The target is a bacterial GFA family protein.

Target sequence: MAAGRCLCGGVRYEIAGELAQPIACHCSQCARTSGNFAAMAACKSEDLRLSAAETLRWYQSSENAQRGFCSRCGGNLFWKTVPGVETYVTVGTLDRPTGLRLSEHIYVGSKSDFYDLTDGLPQKHEW

Starting minibinder sequence: GLEKYKKEFDRIISRFRLASEEDKKKIAELMLERAKEKGELSKKEMLEMAFDARKEIEEIKKKNQ

The two are predicted to dock like this:
């Protein structure tokens, strides 16, 4: 069972199921919310359980997508569609060791100019 | 025609990271079939359609066990 938290611990979660291997999203929203890009892993939303949520807030980042973050420390933890059945967790918020490996890059067409992708993983212009 | 939705359907379905490639193909086929019966589709409606199609595929698999 994987578990994670934001920096301050105001948001804590457990995942009672499978986590997909992470993807790195280089879109403009991920750049602005996560500081460069977001590495995220999907789980079934029904498997995600919040053990602390005092500081959790949701931002409607598009008509049908929401981003969960900690209002105290600013940690970005979750992305999901509404409606939807999977939630993506920001893998940097997982307790280590994660046992996960990055699997691909998406939205490289809008990637920021200050870094290169050199790991040889698949790259998609969009998703 | 339906081609204007195909790219967005593919994006939505790619977000089902825990679904098999076989199931994603079946979901895409079901979504395209249902899109023929609709006029205009909003992004919310496309998401609902994908969720419903995925649920149907999962239910069929449970009954075939």
């Amino acid at each position: 069972m994987a578990a994670g938290r934001c920096l301050c611990g105001g948001v804590r979660y457990e995942i009672a199921g499978e986590l997909a291997q992470p993807i790195a999203c280089h879109c403009s929203q991920c750049a602005r919310t996560s500081g460069n890009f977001a590495a995220m892993a999907a789980c079934k939303s029904e498997d995600l359980r919040l053990s602390a949520a005092e500081t959790l807030r949701w931002y409607q980042s598009s008509e049908n997508a929401q981003r969960g973050f900690c209002s105290r420390c600013g940690g970005n933890l979750f992305w999901k569609t509404v409606p939807g059945v999977e939630t993506y967790v920001t893998v940097g918020t997982l307790d280590r060791p994660t046992g996960l490996r990055l699997s691909e890059h998406i939205y490289v067409g809008s990637k920021s100019d200050f870094y290169d992708l050199t790991d040889g993983l698949p790259q998609k212009h969009e998703w | 025609g339906l081609e204007k939705y195909k790219k967005e359907f593919d994006r939505i379905i790619s977000r089902f990271r825990l679904a098999s490639e076989e199931d994603k193909k079946k979901i895409a086929e079901l979504m395209l079939e249902r899109a023929k019966e609709k006029g205009e589709l909003s992004k919310k409606e496309m998401l609902e359609m994908a969720f419903d199609a995925r649920k149907e595929i999962e239910e069929i698999k449970k009954k075939n066990q």

Nothing here is measured in a lab: every structure and outcome is a computer prediction.

Problem: In the starting design, the initial template, R15 in helix 1 makes a backbone hydrogen bond to target Y88 and touches W127. Binder loop residue L18 nestles against target E18, A20, C43, K44 and E86, with a backbone hydrogen bond to E86. Verdict on R15K/L18E?

Solution: Predicted to be detrimental, with no reliable pose. Putting an acid beside target E18 and E86 may cause repulsion, though neither swap is tested alone.

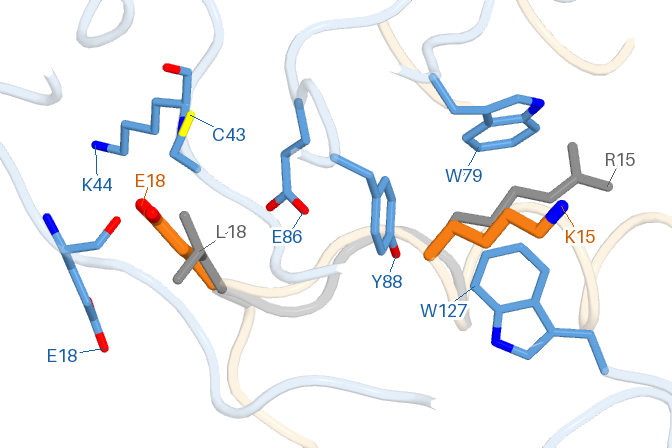
R15K/L18E is overlaid on the template pose, with old side chains gray, new ones orange and target residues, including E18, E86 and Y88, blue. These views use one predicted model apiece and draw its polar contacts as dashes; only those that persist from model to model count as bonds in the text.

Problem: Binder K7 in helix 1 forms a salt bridge with target E126. Binder R54 in helix 3 forms another with target E86 and touches V85. Following K7I/R54K, how does binding compare with the template's?

Solution: It is predicted to be worse. The pose is uncertain, but isoleucine cannot form a salt bridge, and lysine may replace arginine imperfectly.

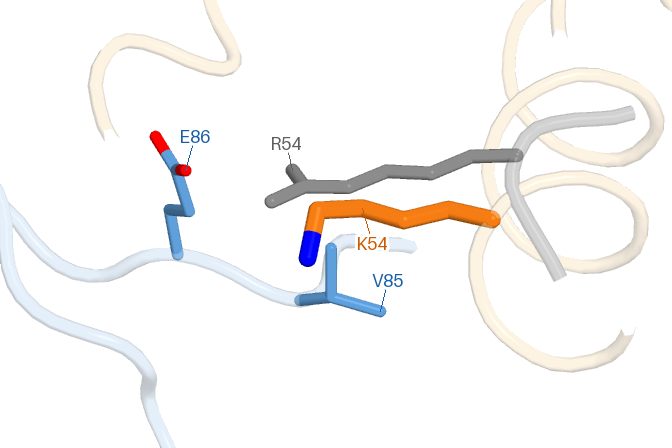
R54K is shown with target V85 and E86.

Problem: Does K7R, at the binder lysine paired with target E126, leave binding unchanged?

Solution: Yes, predicted binding is about the same, and the template stays. Keeping the positive charge may suffice, although no dependable pose confirms the salt bridge.

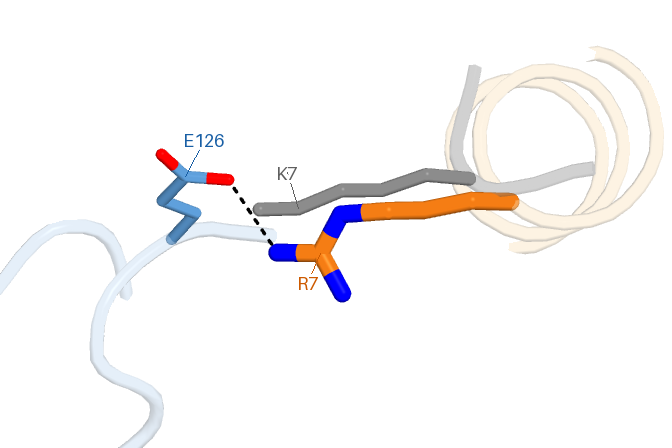
K7R is shown with target E126.

Problem: Binder R15 meets target Y88 and W127, while binder F51 in helix 3 rests on target V85. Imagine a variant differing only by R15W/F51V. How would its affinity compare?

Solution: Predicted affinity is lower, and the pose is unresolved. Tryptophan might crowd its site or valine might lose contact, but their effects cannot be separated.

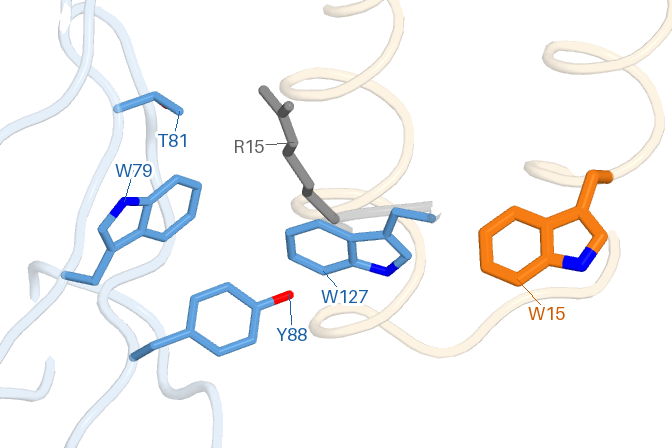
R15W is overlaid on the template pose near target W79, Y88 and W127.

Problem: R15Q alone alters the binder arginine beside target Y88 and W127. Is binding preserved?

Solution: Preserved and improved, by prediction, so this becomes the template. Q15 keeps both contacts, and binder R11 now touches target W127. The site may prefer a smaller, uncharged side chain.

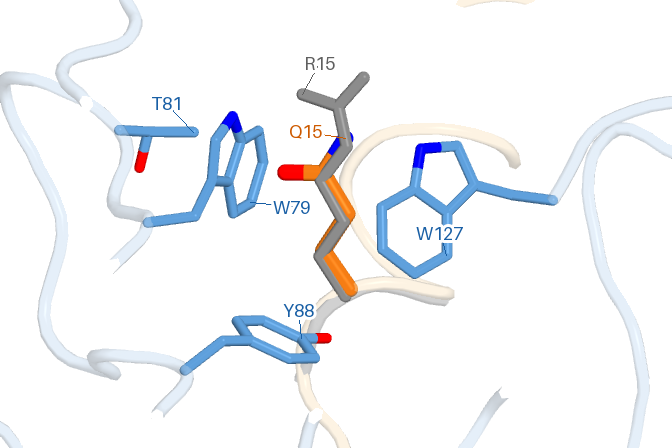
R15Q is shown with target W79, Y88 and W127.

Problem: Binder loop residue R17 touches target A42 and Y88, makes a backbone hydrogen bond to E86 and pairs with E104, near the like-charged K124. Binder L18 lies against the target patch around C43 and E86. What is the impact of R17P/L18E on binding strength?

Solution: Predicted strength falls sharply, with no trustworthy pose. Proline removes a positive charge and a backbone NH, while glutamate brings charge into a packed site. Either could unseat the loop.

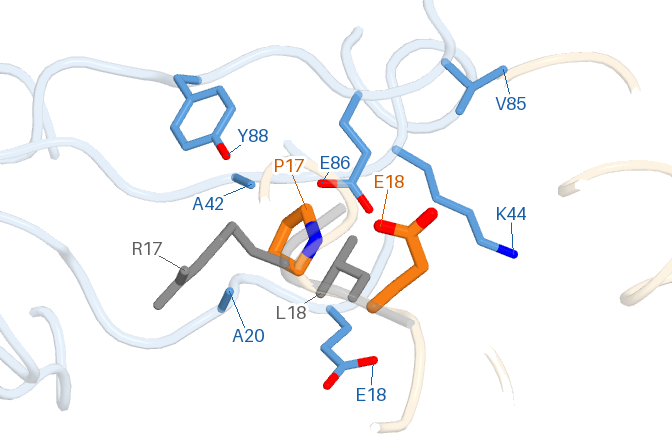
R17P/L18E is overlaid on the template pose near target A42, E86 and Y88.

Problem: Binder E48 in helix 3 leans on target P83. Verdict on E48S?

Solution: Neutral in the prediction, so the template stays. The shorter serine only grazes P83, suggesting that glutamate's contact contributes little.

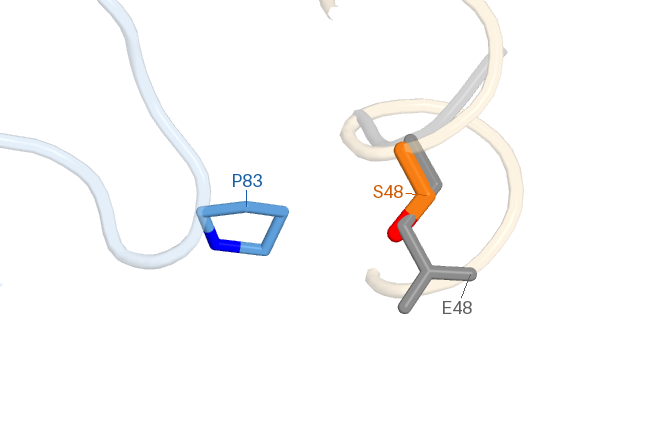
E48S is shown with target P83.

Problem: In helix 3, binder K44 brushes target N64 and P83, while binder L47 sits against target N64, T81 and P83. Following K44E/L47I, how does binding compare with the template's?

Solution: It is predicted to be far worse, and the pose is uncertain. The charge reversal, isoleucine's branching near the backbone, or both could be responsible.

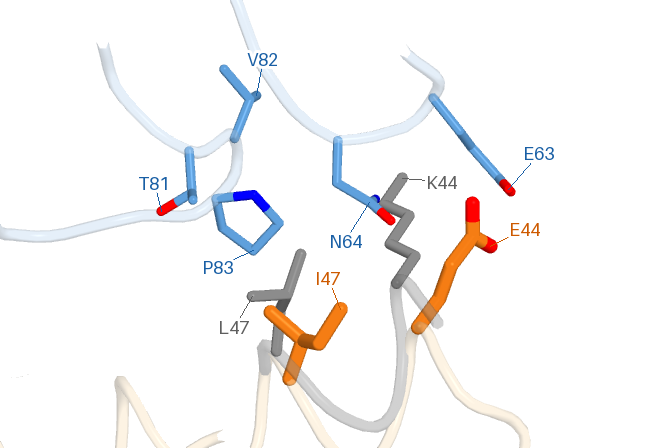
K44E/L47I is shown with target E63, N64, T81 and P83.

Problem: Does L47V, shortening the binder leucine that meets target N64, T81 and P83, leave binding unchanged?

Solution: No, predicted binding drops steeply. No reliable pose emerges, but valine probably lacks the reach to fill this patch and is also less suited to a helix.

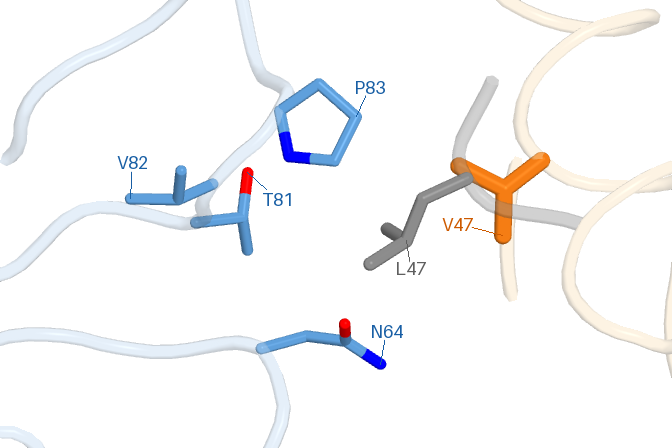
L47V is shown with target N64, T81 and P83.

Problem: Imagine a variant differing only by E48K, reversing the binder charge next to target P83. How would its affinity compare?

Solution: Predicted affinity is higher, and E48K joins the template. K48 still touches P83, binder F16 gains contact with target V85, and binder E58 forms a salt bridge with target K44. Since serine makes little difference, lysine's length or positive charge may matter more than losing the acid.

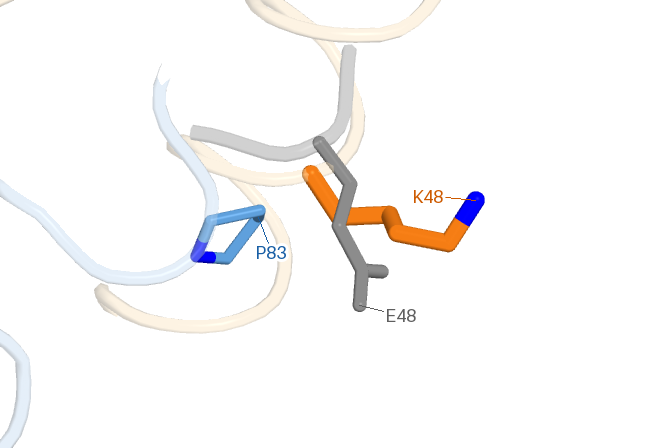
E48K is shown with target P83.

Problem: Binder F51 now covers target P83, G84 and V85, while binder R54 touches target V85 and pairs with E86. Is binding preserved in the F51D/R54Y variant?

Solution: Preserved and greatly improved, by prediction, and both swaps enter the template. D51 sits against target G84 and V85 and hydrogen-bonds to their backbone. Y54 lies against target K44, V85 and E86, hydrogen-bonding to E86, which binder F16 now also touches. The new hydrogen bonds plausibly secure this target loop, though neither swap can be credited alone.

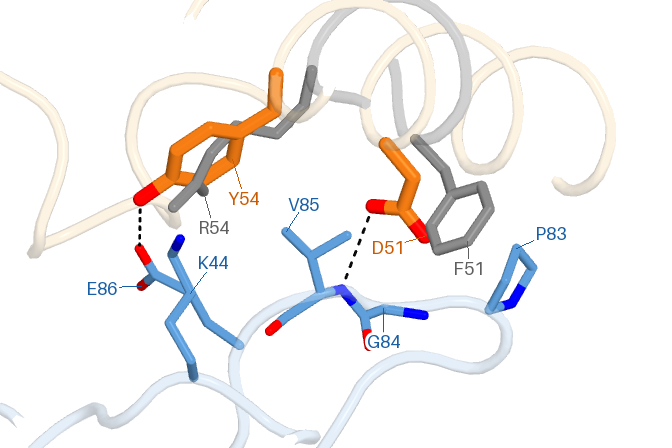
F51D/R54Y is shown with target K44, G84, V85 and E86.

Problem: In helix 3, binder K43 and K44 only skim target N64, with the latter also brushing V82 and P83. What is the impact of K43L/K44L on binding strength?

Solution: Predicted strength decreases greatly, with no dependable pose. Such light contacts do not explain the loss, although removing two positive charges may matter.

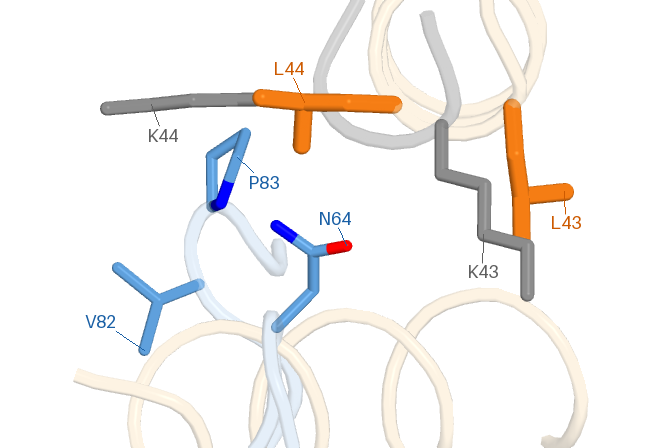
K43L/K44L is overlaid on the template pose near target N64, V82 and P83.

Problem: Binder Q15 makes a backbone hydrogen bond to target Y88 and touches W127. Verdict on Q15M?

Solution: Predicted to be neutral, so Q15 stays. Methionine keeps both contacts, suggesting that an uncharged side chain of similar size serves without glutamine's amide.

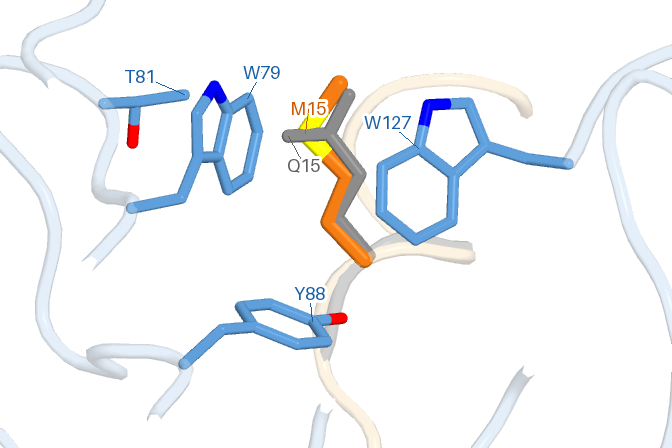
Q15M is shown with target W79, Y88 and W127.

Problem: Binder K44 grazes target N64, V82 and P83. Binder Y54 contacts target K44 and V85 and hydrogen-bonds to E86. Following K44Y/Y54Q, how does binding compare with the template's?

Solution: It is predicted to be worse. Y44 settles onto target V82 and P83, but Q54 merely brushes V85. Binder R11 and K43 gain contacts, while binder F16 loses target E86 and binder K55 loses target V85. Losing the ring at 54 may outweigh the gains.

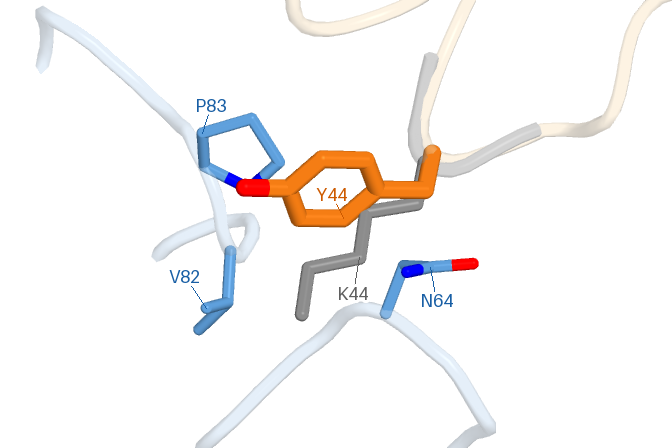
K44Y is shown with target N64, V82 and P83.

Problem: Does L47E, replacing the binder leucine against target N64, T81 and P83, leave binding unchanged?

Solution: No, predicted binding goes down. E47 hydrogen-bonds to N64 and retains T81 but loses P83. Binder K48 and D51 pick up contact with that proline, while binder F16 loses target V85. A polar bond seemingly cannot replace leucine's nonpolar fit.

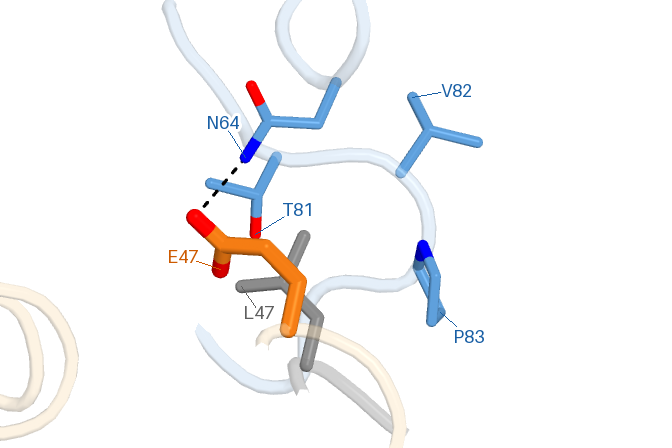
L47E is shown with target N64, T81 and P83.

Problem: In helix 3, binder K43 skims target N64, and binder K55 rests on target V85. Imagine a variant differing only by K43L/K55W. How would its affinity compare?

Solution: Predicted affinity is much lower. The binder shifts, and neither new residue holds a steady contact. Binder Q15 loses target W127, and binder Y54 loses target K44. Tryptophan's bulk may displace the binder, but K43L appears in both variants that strip two lysines and could also contribute.

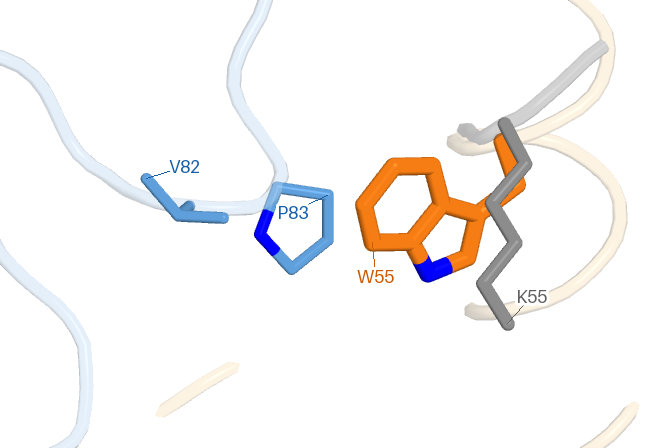
K55W is shown near target V82 and P83, with the template overlaid on the new pose.

Problem: Binder S14 in helix 1 touches target W127, and binder loop residue F16 lies against target V85 and E86. Is binding preserved in the S14E/F16G variant?

Solution: No, predicted binding is greatly reduced, and the pose is unresolved. Glycine removes the ring and may loosen the loop, while glutamate may fit poorly beside W127.

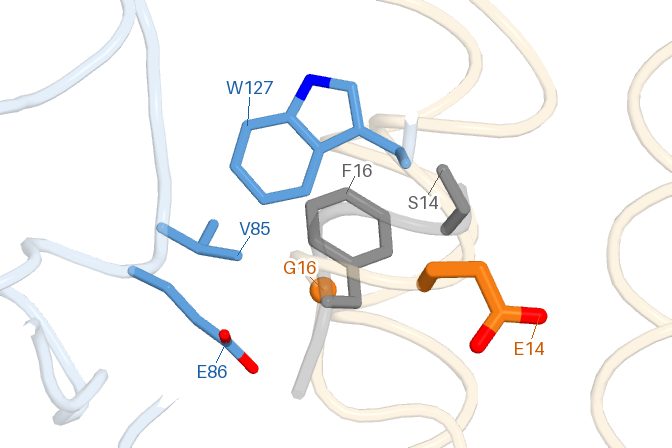
S14E/F16G is overlaid on the template pose near target V85, E86 and W127.

The best design carries R15Q/E48K/F51D/R54Y and is predicted to bind far better than the start, with a confidently modelled interface.

Final sequence: GLEKYKKEFDRIISQFRLASEEDKKKIAELMLERAKEKGELSKKEMLKMADDAYKEIEEIKKKNQ

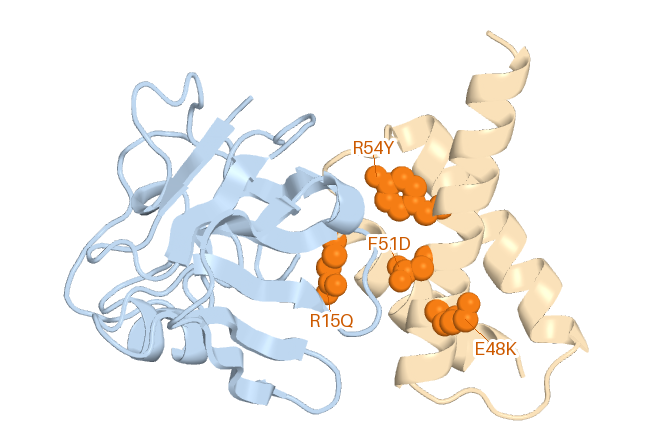
The final complex shows the target in pale blue and the binder in pale orange, with the R15Q/E48K/F51D/R54Y side chains as orange spheres.

The predictions favor a binder that grips the target's P83 to Y88 stretch with both its loop and helix 3. In the binder loop, they favor aromatic F16 against target V85 and E86, positive R17 paired with target E104, and nonpolar L18 beside target A20 and C43. Just before the loop, position 15 suits uncharged glutamine or methionine, which joins binder S14 against target W127.

On helix 3, the predictions favor leucine at 47, lysine at 48, and aspartate at 51 together with tyrosine at 54, which hydrogen-bond to the target's G84 to E86 segment. Salt bridges from binder R11 to target E126 and from binder E58 to target K44 flank these contacts.

The clearest swaps to avoid are valine or glutamate at binder position 47. On the less certain evidence of paired swaps, the predictions also disfavor glycine at 16, proline at 17, an acid at 18, glutamine at 54, and replacing the binder's lysines at 43, 44 and 55.